Q: What is the starting design, and how does it sit on its target?

A: It is a 63-residue minibinder against a BFN domain-containing protein from Actinomycetota, possibly a single domain of that protein.

Target: MDETAERDVAALEAEAPPALDDPAAGPASEVASPSGADSGPGESQGEAPEAVVLRVMHFESVLYDLADPSPYVHLQEAESPFRYLAIPVATVDAIAVHAAHIQVTGRRPTTHELLAGALARARVDVIAARIVRYESGVFFAELDLMTPHGREVLDCRASDALALALRQSVPAPILCAEEVLQAYYT

Starting binder: MKTKEELVQERLEEIAKDILKEVKKIYDFDDDDDDDYEMLKKFKESFQKDQYEYVKKVIEKQL

Modelled complex:
Amino acid sequence: MDETAERDVAALEAEAPPALDDPAAGPASEVASPSGADSGPGESQGEAPEAVVLRVMHFESVLYDLADPSPYVHLQEAESPFRYLAIPVATVDAIAVHAAHIQVTGRRPTTHELLAGALARARVDVIAARIVRYESGVFFAELDLMTPHGREVLDCRASDALALALRQSVPAPILCAEEVLQAYYT
Amino acid sequence: MKTKEELVQERLEEIAKDILKEVKKIYDFDDDDDDDYEMLKKFKESFQKDQYEYVKKVIEKQL
């Protein structure tokens, strides 16, 4: 029996001081609440709700526009009609998504790498990154998660959802609601 | 006189300058580390590939 087995890694993880004492107990209210773009009248109609139509998107590229300081993440539908989305993001977020797509990493994990690692160790699977709403030039996204305690959906920025999906060991699918594509092309 | 392709390549290097500086900062790349050098090179090549068609169109409109 080899005593040098790294079984102690689990003990180290259990004792790692969390990023505890988050004094920002509050006002992440600017984190979008996009599930609330609720068309729901709240009434039961007796039939199953109409399913949201989701389109599979591929990450295509990041365009850094010299005339506009806001880079764009480009996604394209995997199937006909091959519609495009250009998602404006801050430069640091564009780089994070781009680096995630091509598996660039540094000496120490960045936040998305650290979070992806933490999710994996907690046995939380990122099932999909979903782009679910488009309002006034702003894209709202969700992470669709499978946890040991069941499915969870977390609201997040589009760039964060994309970066995490692309940082999975097998990249998670990127999905876009049909209504987002319709609104974008209006 | 520079060719169209030379103009495109010059423009690609120009737009890469600021982005690669930011990439080095974010990922804490050490220019003397071989692994960091390869990661930065990987990003630069992907970056330039993504920009190529955009830059080509810009140059074509200016000609």
């Amino acid at each position: 029996m080899d005593e040098t087995a790294e079984r102690d890694v689990a003990a180290l993880e259990a004792e790692a001081p969390p990023a505890l004492d988050d004094p920002a107990a509050g006002p992440a209210s600017e984190v979008a609440s996009p599930s609330g773009a609720d068309s729901g009248p709240g009434e039961s109609q007796g039939e199953a709700p109409e399913a949201v139509v989701l389109r599979v998107m591929h990450f295509e590229s990041v365009l850094y526009d010299l005339a506009d300081p806001s880079p764009y993440v480009h996604l394209q539908e995997a199937e006909s009609p091959f519609r495009y989305l250009a998602i404006p993001v801050a430069t640091v977020d564009a780089i994070a998504v781009h680096a995630a797509h091509i598996q660039v990493t540094g000496r120490r994990p960045t936040t998305h790498e650290l979070l992806a690692g933490a999710l994996a160790r907690a046995r939380v699977d990122v099932i999909a990154a979903r782009i679910v709403r488009y309002e006034s030039g702003v894209f709202f996204a969700e992470l669709d998660l499978m946890t040991p305690h069941g499915r969870e959906v977390l609201d997040c920025r589009a760039s964060d959802a994309l970066a995490l999906a692309l940082r999975q060991s097998v990249p998670a699918p990127i999905l876009c609601a049909e209504e987002v594509l319709q609104a974008y092309y209006t | 006189m520079k060719t169209k392709e030379e103009l495109v390549q010059e423009r690609l290097e120009e737009i890469a300058k600021d982005i690669l500086k930011e990439v080095k900062k974010i990922y804490d790349f050490d220019d003397d580390d071989d692994d960091d050098y390869e990661m930065l090179k990987k990003f630069k090549e992907s970056f330039q590939k993504d920009q190529y068609e955009y830059v080509k169109k810009v140059i074509e409109k200016q000609l």

Nothing here is measured in a lab: structures and outcomes alike are computed. The binder's first helix lies against target Y64, L66, V92 and I95. Its connecting loop meets the target loop from V104 to R108, while its second helix covers target H98, I102 and the stretch from S61 to D65. Residues belong to the binder unless I call them the target's.

Q: Would V23H/D30G help or hurt the interaction with the target?

A: Hurt, by a large predicted margin. H23 still rests on target I95, but brings a polar ring to a hydrophobic contact. In the loop, G30 loses aspartate's salt bridge to target R107, and D28 loses its own to target R108. Either substitution could be responsible.

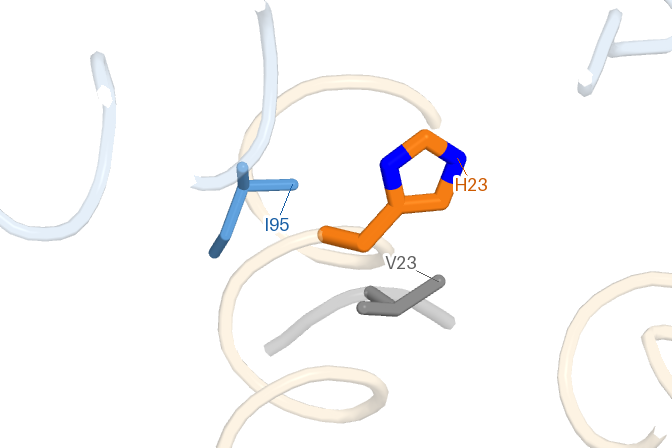
V23H beside target I95, with the old side chain gray, the new one orange and the target blue. Throughout, dashed lines are the polar contacts of just the one model drawn; the discussion ignores those that don't recur across predictions.

Q: Comment on whether I26T/F43N favours or disfavours binding.

A: It strongly disfavours predicted binding. I26 packs against target V92 and I95, and F43 against target I95, H98, A99 and I102. The smaller, polar replacements only graze the target, and the binder shifts. Uncovering this largely hydrophobic surface is the likely cost.

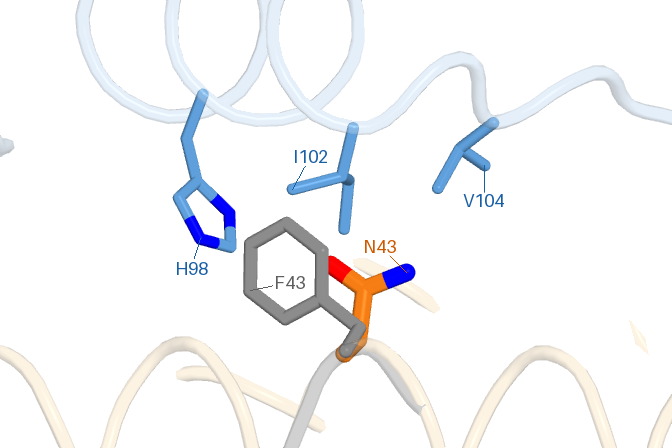
F43N near target H98, I102 and V104, with the old binder laid onto the new pose.

Q: Is binding preserved in the Q51R/Y54Q variant?

A: No, predicted binding is reduced. R51 keeps touching target L63 but loses glutamine's hydrogen bonds to the backbone of target V62 and Y64. Q54 gives up tyrosine's hydrogen bond to target D65 and most of its packing. Both changes loosen the hold on one stretch of target.

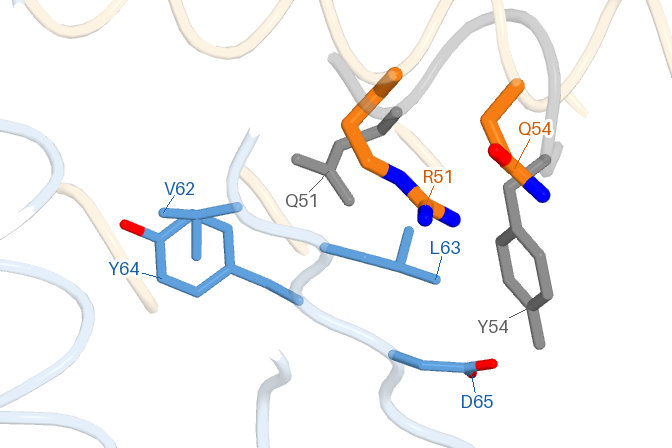
Q51R and Y54Q along target V62, L63, Y64 and D65.

Q: I need a binder at least as good as the parent sequence. Does D30W/S46T clear that bar?

A: No, it is predicted to fall far short. W30 finds no lasting contact to replace the salt bridge with target R107. T46 stays against target I102 but drops serine's hydrogen bond to target H98. Both trials removing D30 fare badly, suggesting its charge matters, though neither isolates it.

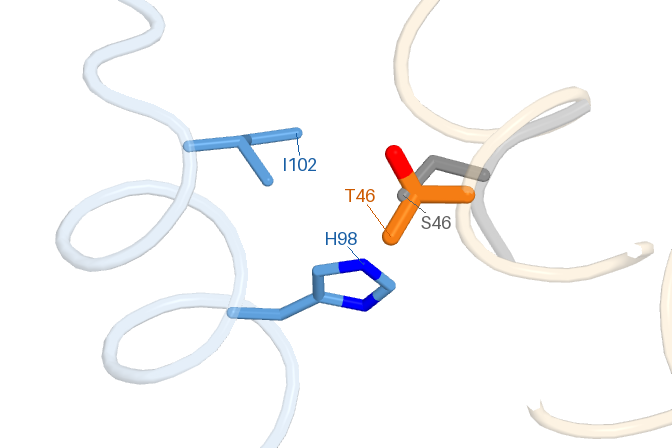
S46T near target H98 and I102, with the old binder laid onto the new pose.

Q: Claim: I19D/F47Y binds better than the parent sequence. Agree or disagree?

A: Disagree; it is predicted to bind far worse. D19 trades packing on target Y64 and I95 for a hydrogen bond to that tyrosine. Y47 adds contacts with target V62 and H98, but the binder shifts, and Q51 and Y54 each lose a hydrogen bond. A charge beside hydrophobic surface or the extra hydroxyl may disturb the fit.

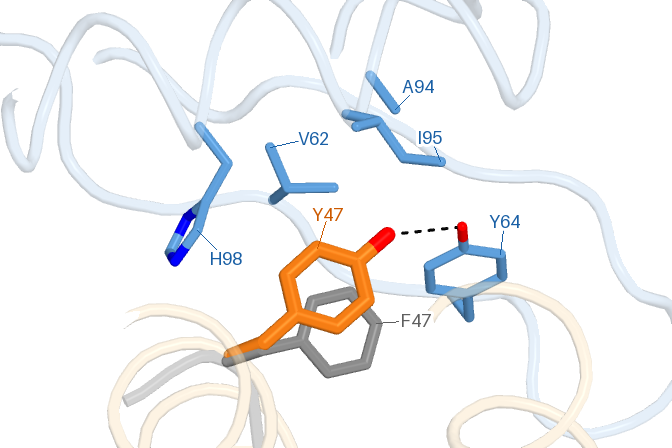
F47Y among target V62, Y64, A94, I95 and H98, with the old binder laid onto the new pose.

Q: Would I19N/F29M help or hurt?

A: Neither, really, in the prediction. N19 also trades packing for a hydrogen bond to target Y64, M29 leaves the target's V104 to G106 loop, and the pose shifts. The contacts don't explain why this costs so little, but position 19 evidently can accept a neutral polar residue.

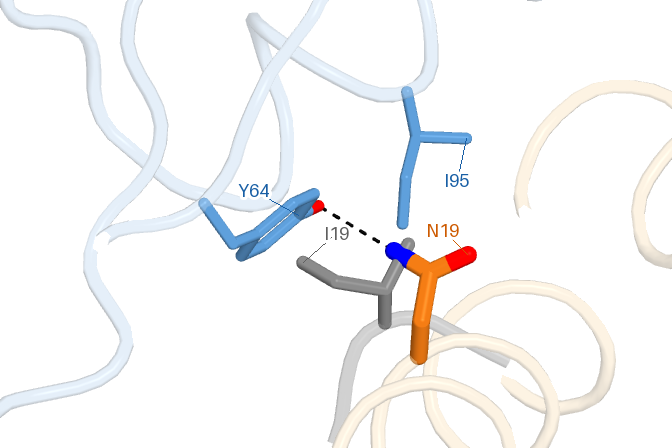
I19N near target Y64 and I95, with the old binder laid onto the new pose.

Q: Does Y27F/K57N favour or disfavour binding?

A: It favours predicted binding and becomes the parent sequence. Without its hydroxyl, the ring at the end of the first helix keeps target A99, T105 and T110, and exchanges target G106 for V104. S46 also gains packing on target H98. A nonpolar ring may suit this spot better. Position 57 has no steady contact either way, though an indirect contribution remains possible.

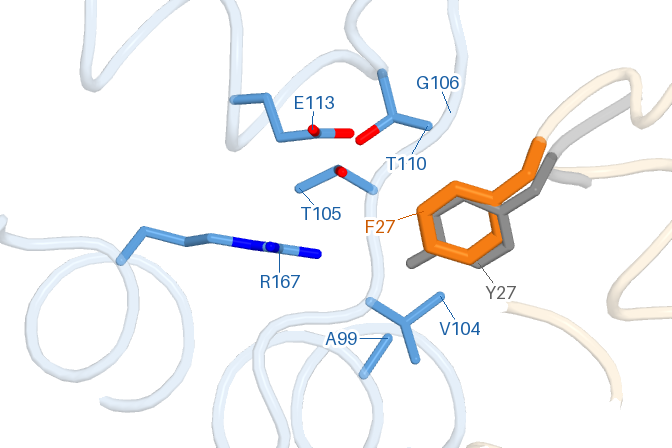
Y27F among target A99, V104, T105, G106, T110, E113 and R167.

Q: Is binding preserved with V23L/D50I?

A: No, it is predicted to drop. L23 packs on target I95 as valine does. In the second helix, I50 still touches target S61, but its hydrocarbon side chain cannot hydrogen bond to the backbone of target V62. Q51 loses its bond there too, so lost polar anchoring is a plausible cause.

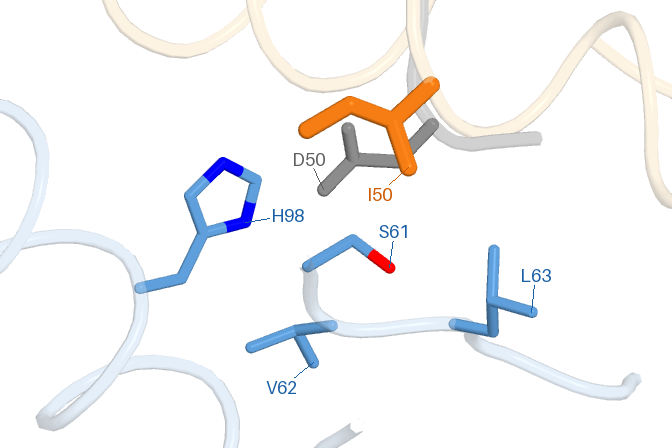
D50I near target S61, V62, L63 and H98.

Q: Does F43L/F47L at least equal the parent sequence?

A: Yes, it roughly matches it in the prediction, but is not carried forward. L43 keeps target H98 and I102 while losing target I95, A99 and V104. L47 still meets target Y64. Apparently neither position needs an aromatic ring when a sizeable hydrophobic side chain remains.

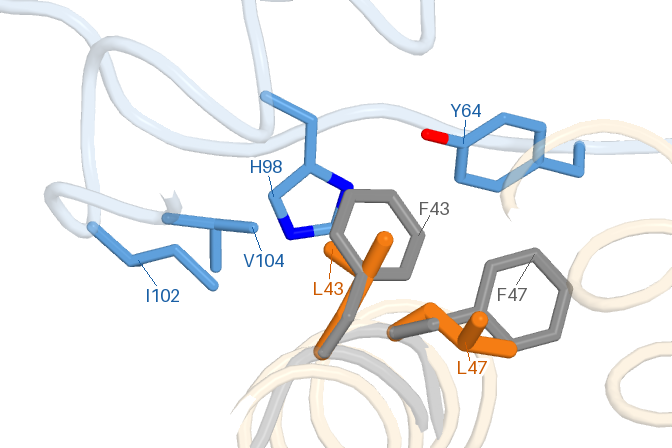
F43L and F47L near target Y64, H98, I102 and V104, with the old binder laid onto the new pose.

Q: Claim: I26Q/F47I is the better binder. Agree or disagree?

A: Agree, it is predicted to bind better, and becomes the parent sequence. Q26 retains packing on target V92 and I95 and adds a hydrogen bond to the backbone of that valine. Its length probably allows both, unlike threonine's. I47 keeps target Y64, while R11 gains a salt bridge to target D65. The credit cannot be divided between the substitutions.

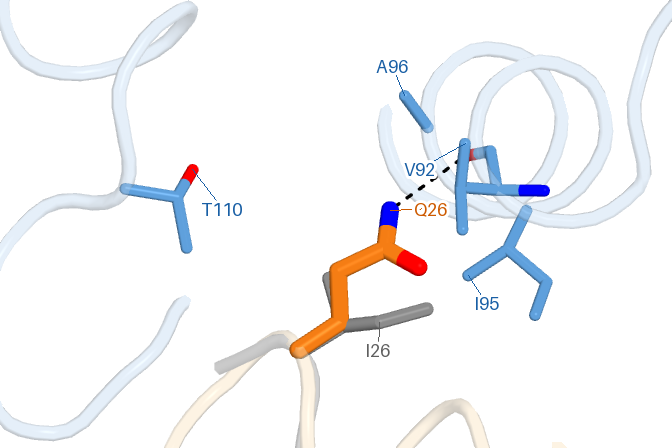
I26Q among target V92, I95, A96 and T110.

Q: Would F29M/Q51N help or hurt?

A: Neither; the prediction hardly changes, so the parent sequence stays. M29 only brushes the target loop that phenylalanine lies against. The shorter N51 loses the backbone hydrogen bond to target D65 but keeps those to target V62 and Y64, which may be enough.

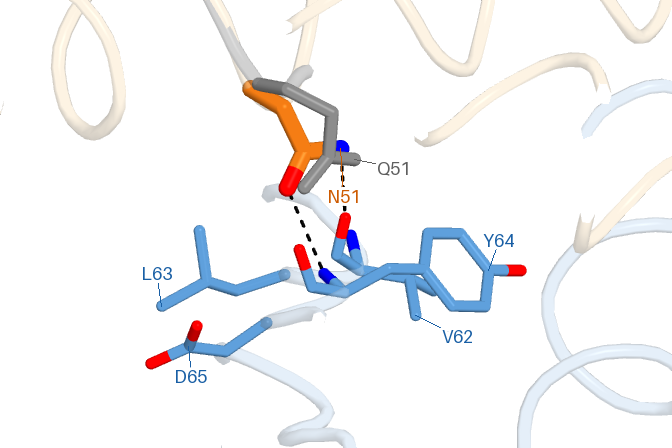
Q51N along target V62, L63, Y64 and D65.

Q: Does M39Q/Q51N favour or disfavour binding?

A: It does neither, as modelled, and is not kept. Q39, in the second helix, preserves methionine's packing on target V104 and adds a hydrogen bond to the backbone of target T105. N51 behaves as before. D33 also gains a salt bridge to target R107 as D28 loses a backbone bond there, so gains and losses may cancel.

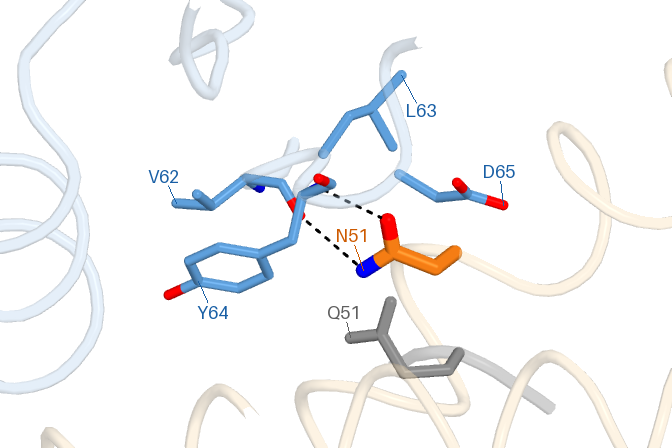
Q51N beside target V62, L63, Y64 and D65.

Q: Is binding preserved with F43L/D50G?

A: No, predicted binding is weaker. L43 again keeps only target H98 and I102, and S46 loses its packing on both. G50 gives up target S61 and the backbone bond to target V62. Since F43L is tolerated alongside F47L, suspicion falls on losing D50, although the backgrounds differ.

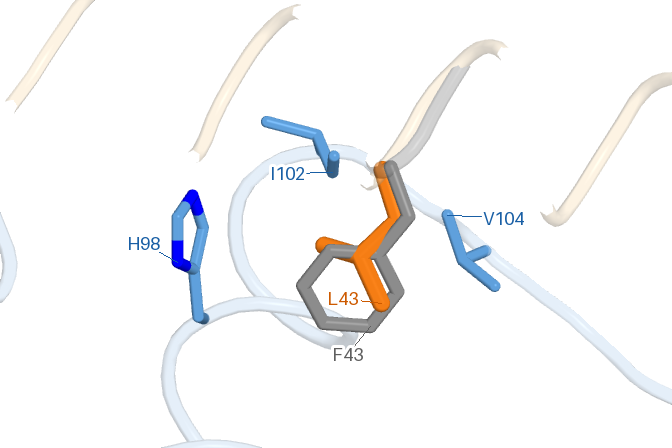
F43L near target H98, I102 and V104, with the old binder laid onto the new pose.

Q: Does E22F/F43M hold up against the parent sequence?

A: Yes, it is predicted to be about equal, and the parent sequence stays. E22 only skims target I95, whereas F22 packs on target T91 and I95. M43 keeps target H98, A99 and V104 but loses target I95 and I102, and R11's salt bridge disappears. The new packing may offset those losses.

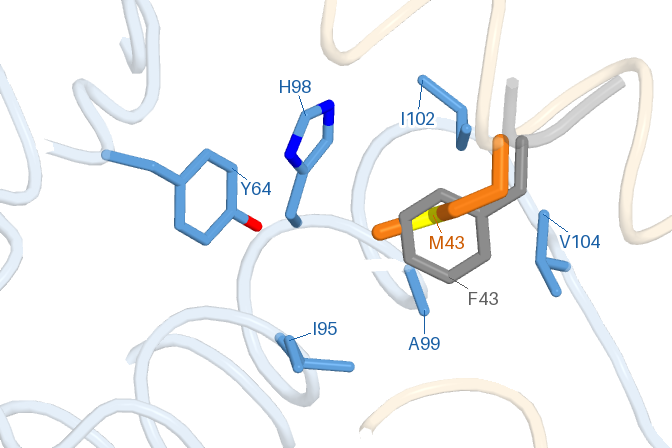
F43M among target Y64, I95, H98, A99, I102 and V104.

Q: Claim: E22M/V23Q improves on the parent sequence. Agree or disagree?

A: Disagree; it is predicted to bind worse. M22 packs on target T91, and Q23 stays against target I95, so the contacts offer no clear explanation. Every replacement of V23 is larger and appears in a losing pair, hinting at limited room.

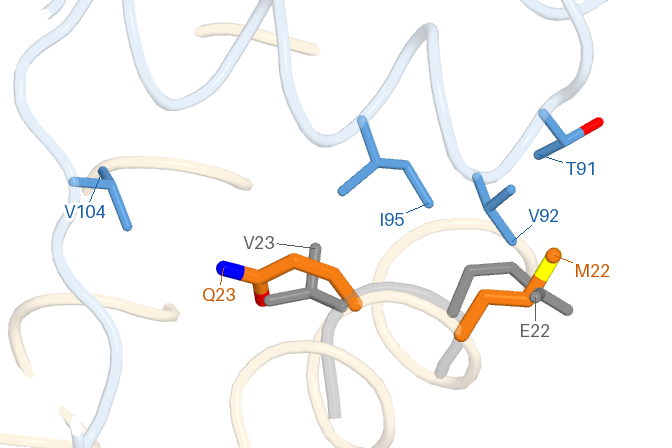
E22M and V23Q near target T91, V92, I95 and V104.

Q: Which design is best overall?

A: The one carrying I26Q/Y27F/F47I/K57N. It is predicted to bind far better than the start, with a confidently modelled interface.

Final binder: MKTKEELVQERLEEIAKDILKEVKKQFDFDDDDDDDYEMLKKFKESIQKDQYEYVKNVIEKQL

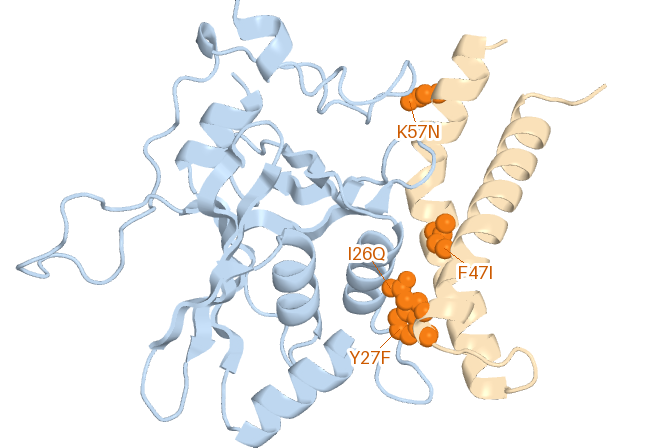
The final complex, with the target pale blue, the binder pale orange and side chains that differ from the start as orange spheres.

Q: What does this target want from a binder?

A: The predictions favour hydrophobic cover on the target helix around I95 and A99: a small valine at 23, phenylalanine at 27, and phenylalanine, leucine or methionine at 43. At 26 they favour glutamine, which both packs and hydrogen bonds, and at 47 a nonpolar residue against target Y64.

Around this core they favour polar anchors: D50 and an amide at 51 for the target backbone from V62 to Y64, Y54 alongside, S46 for target H98, and acidic residues near target R107 and R108. D30 seems worth keeping, although it makes no steady contact in the final model. Positions 29 and 39 look more forgiving.

Since every trial pairs substitutions, the warnings are tentative: avoid enlarging 23, removing D30 or D50, shrinking 26 and 43 to small polar residues, combining R51 with Q54, or combining D19 with Y47.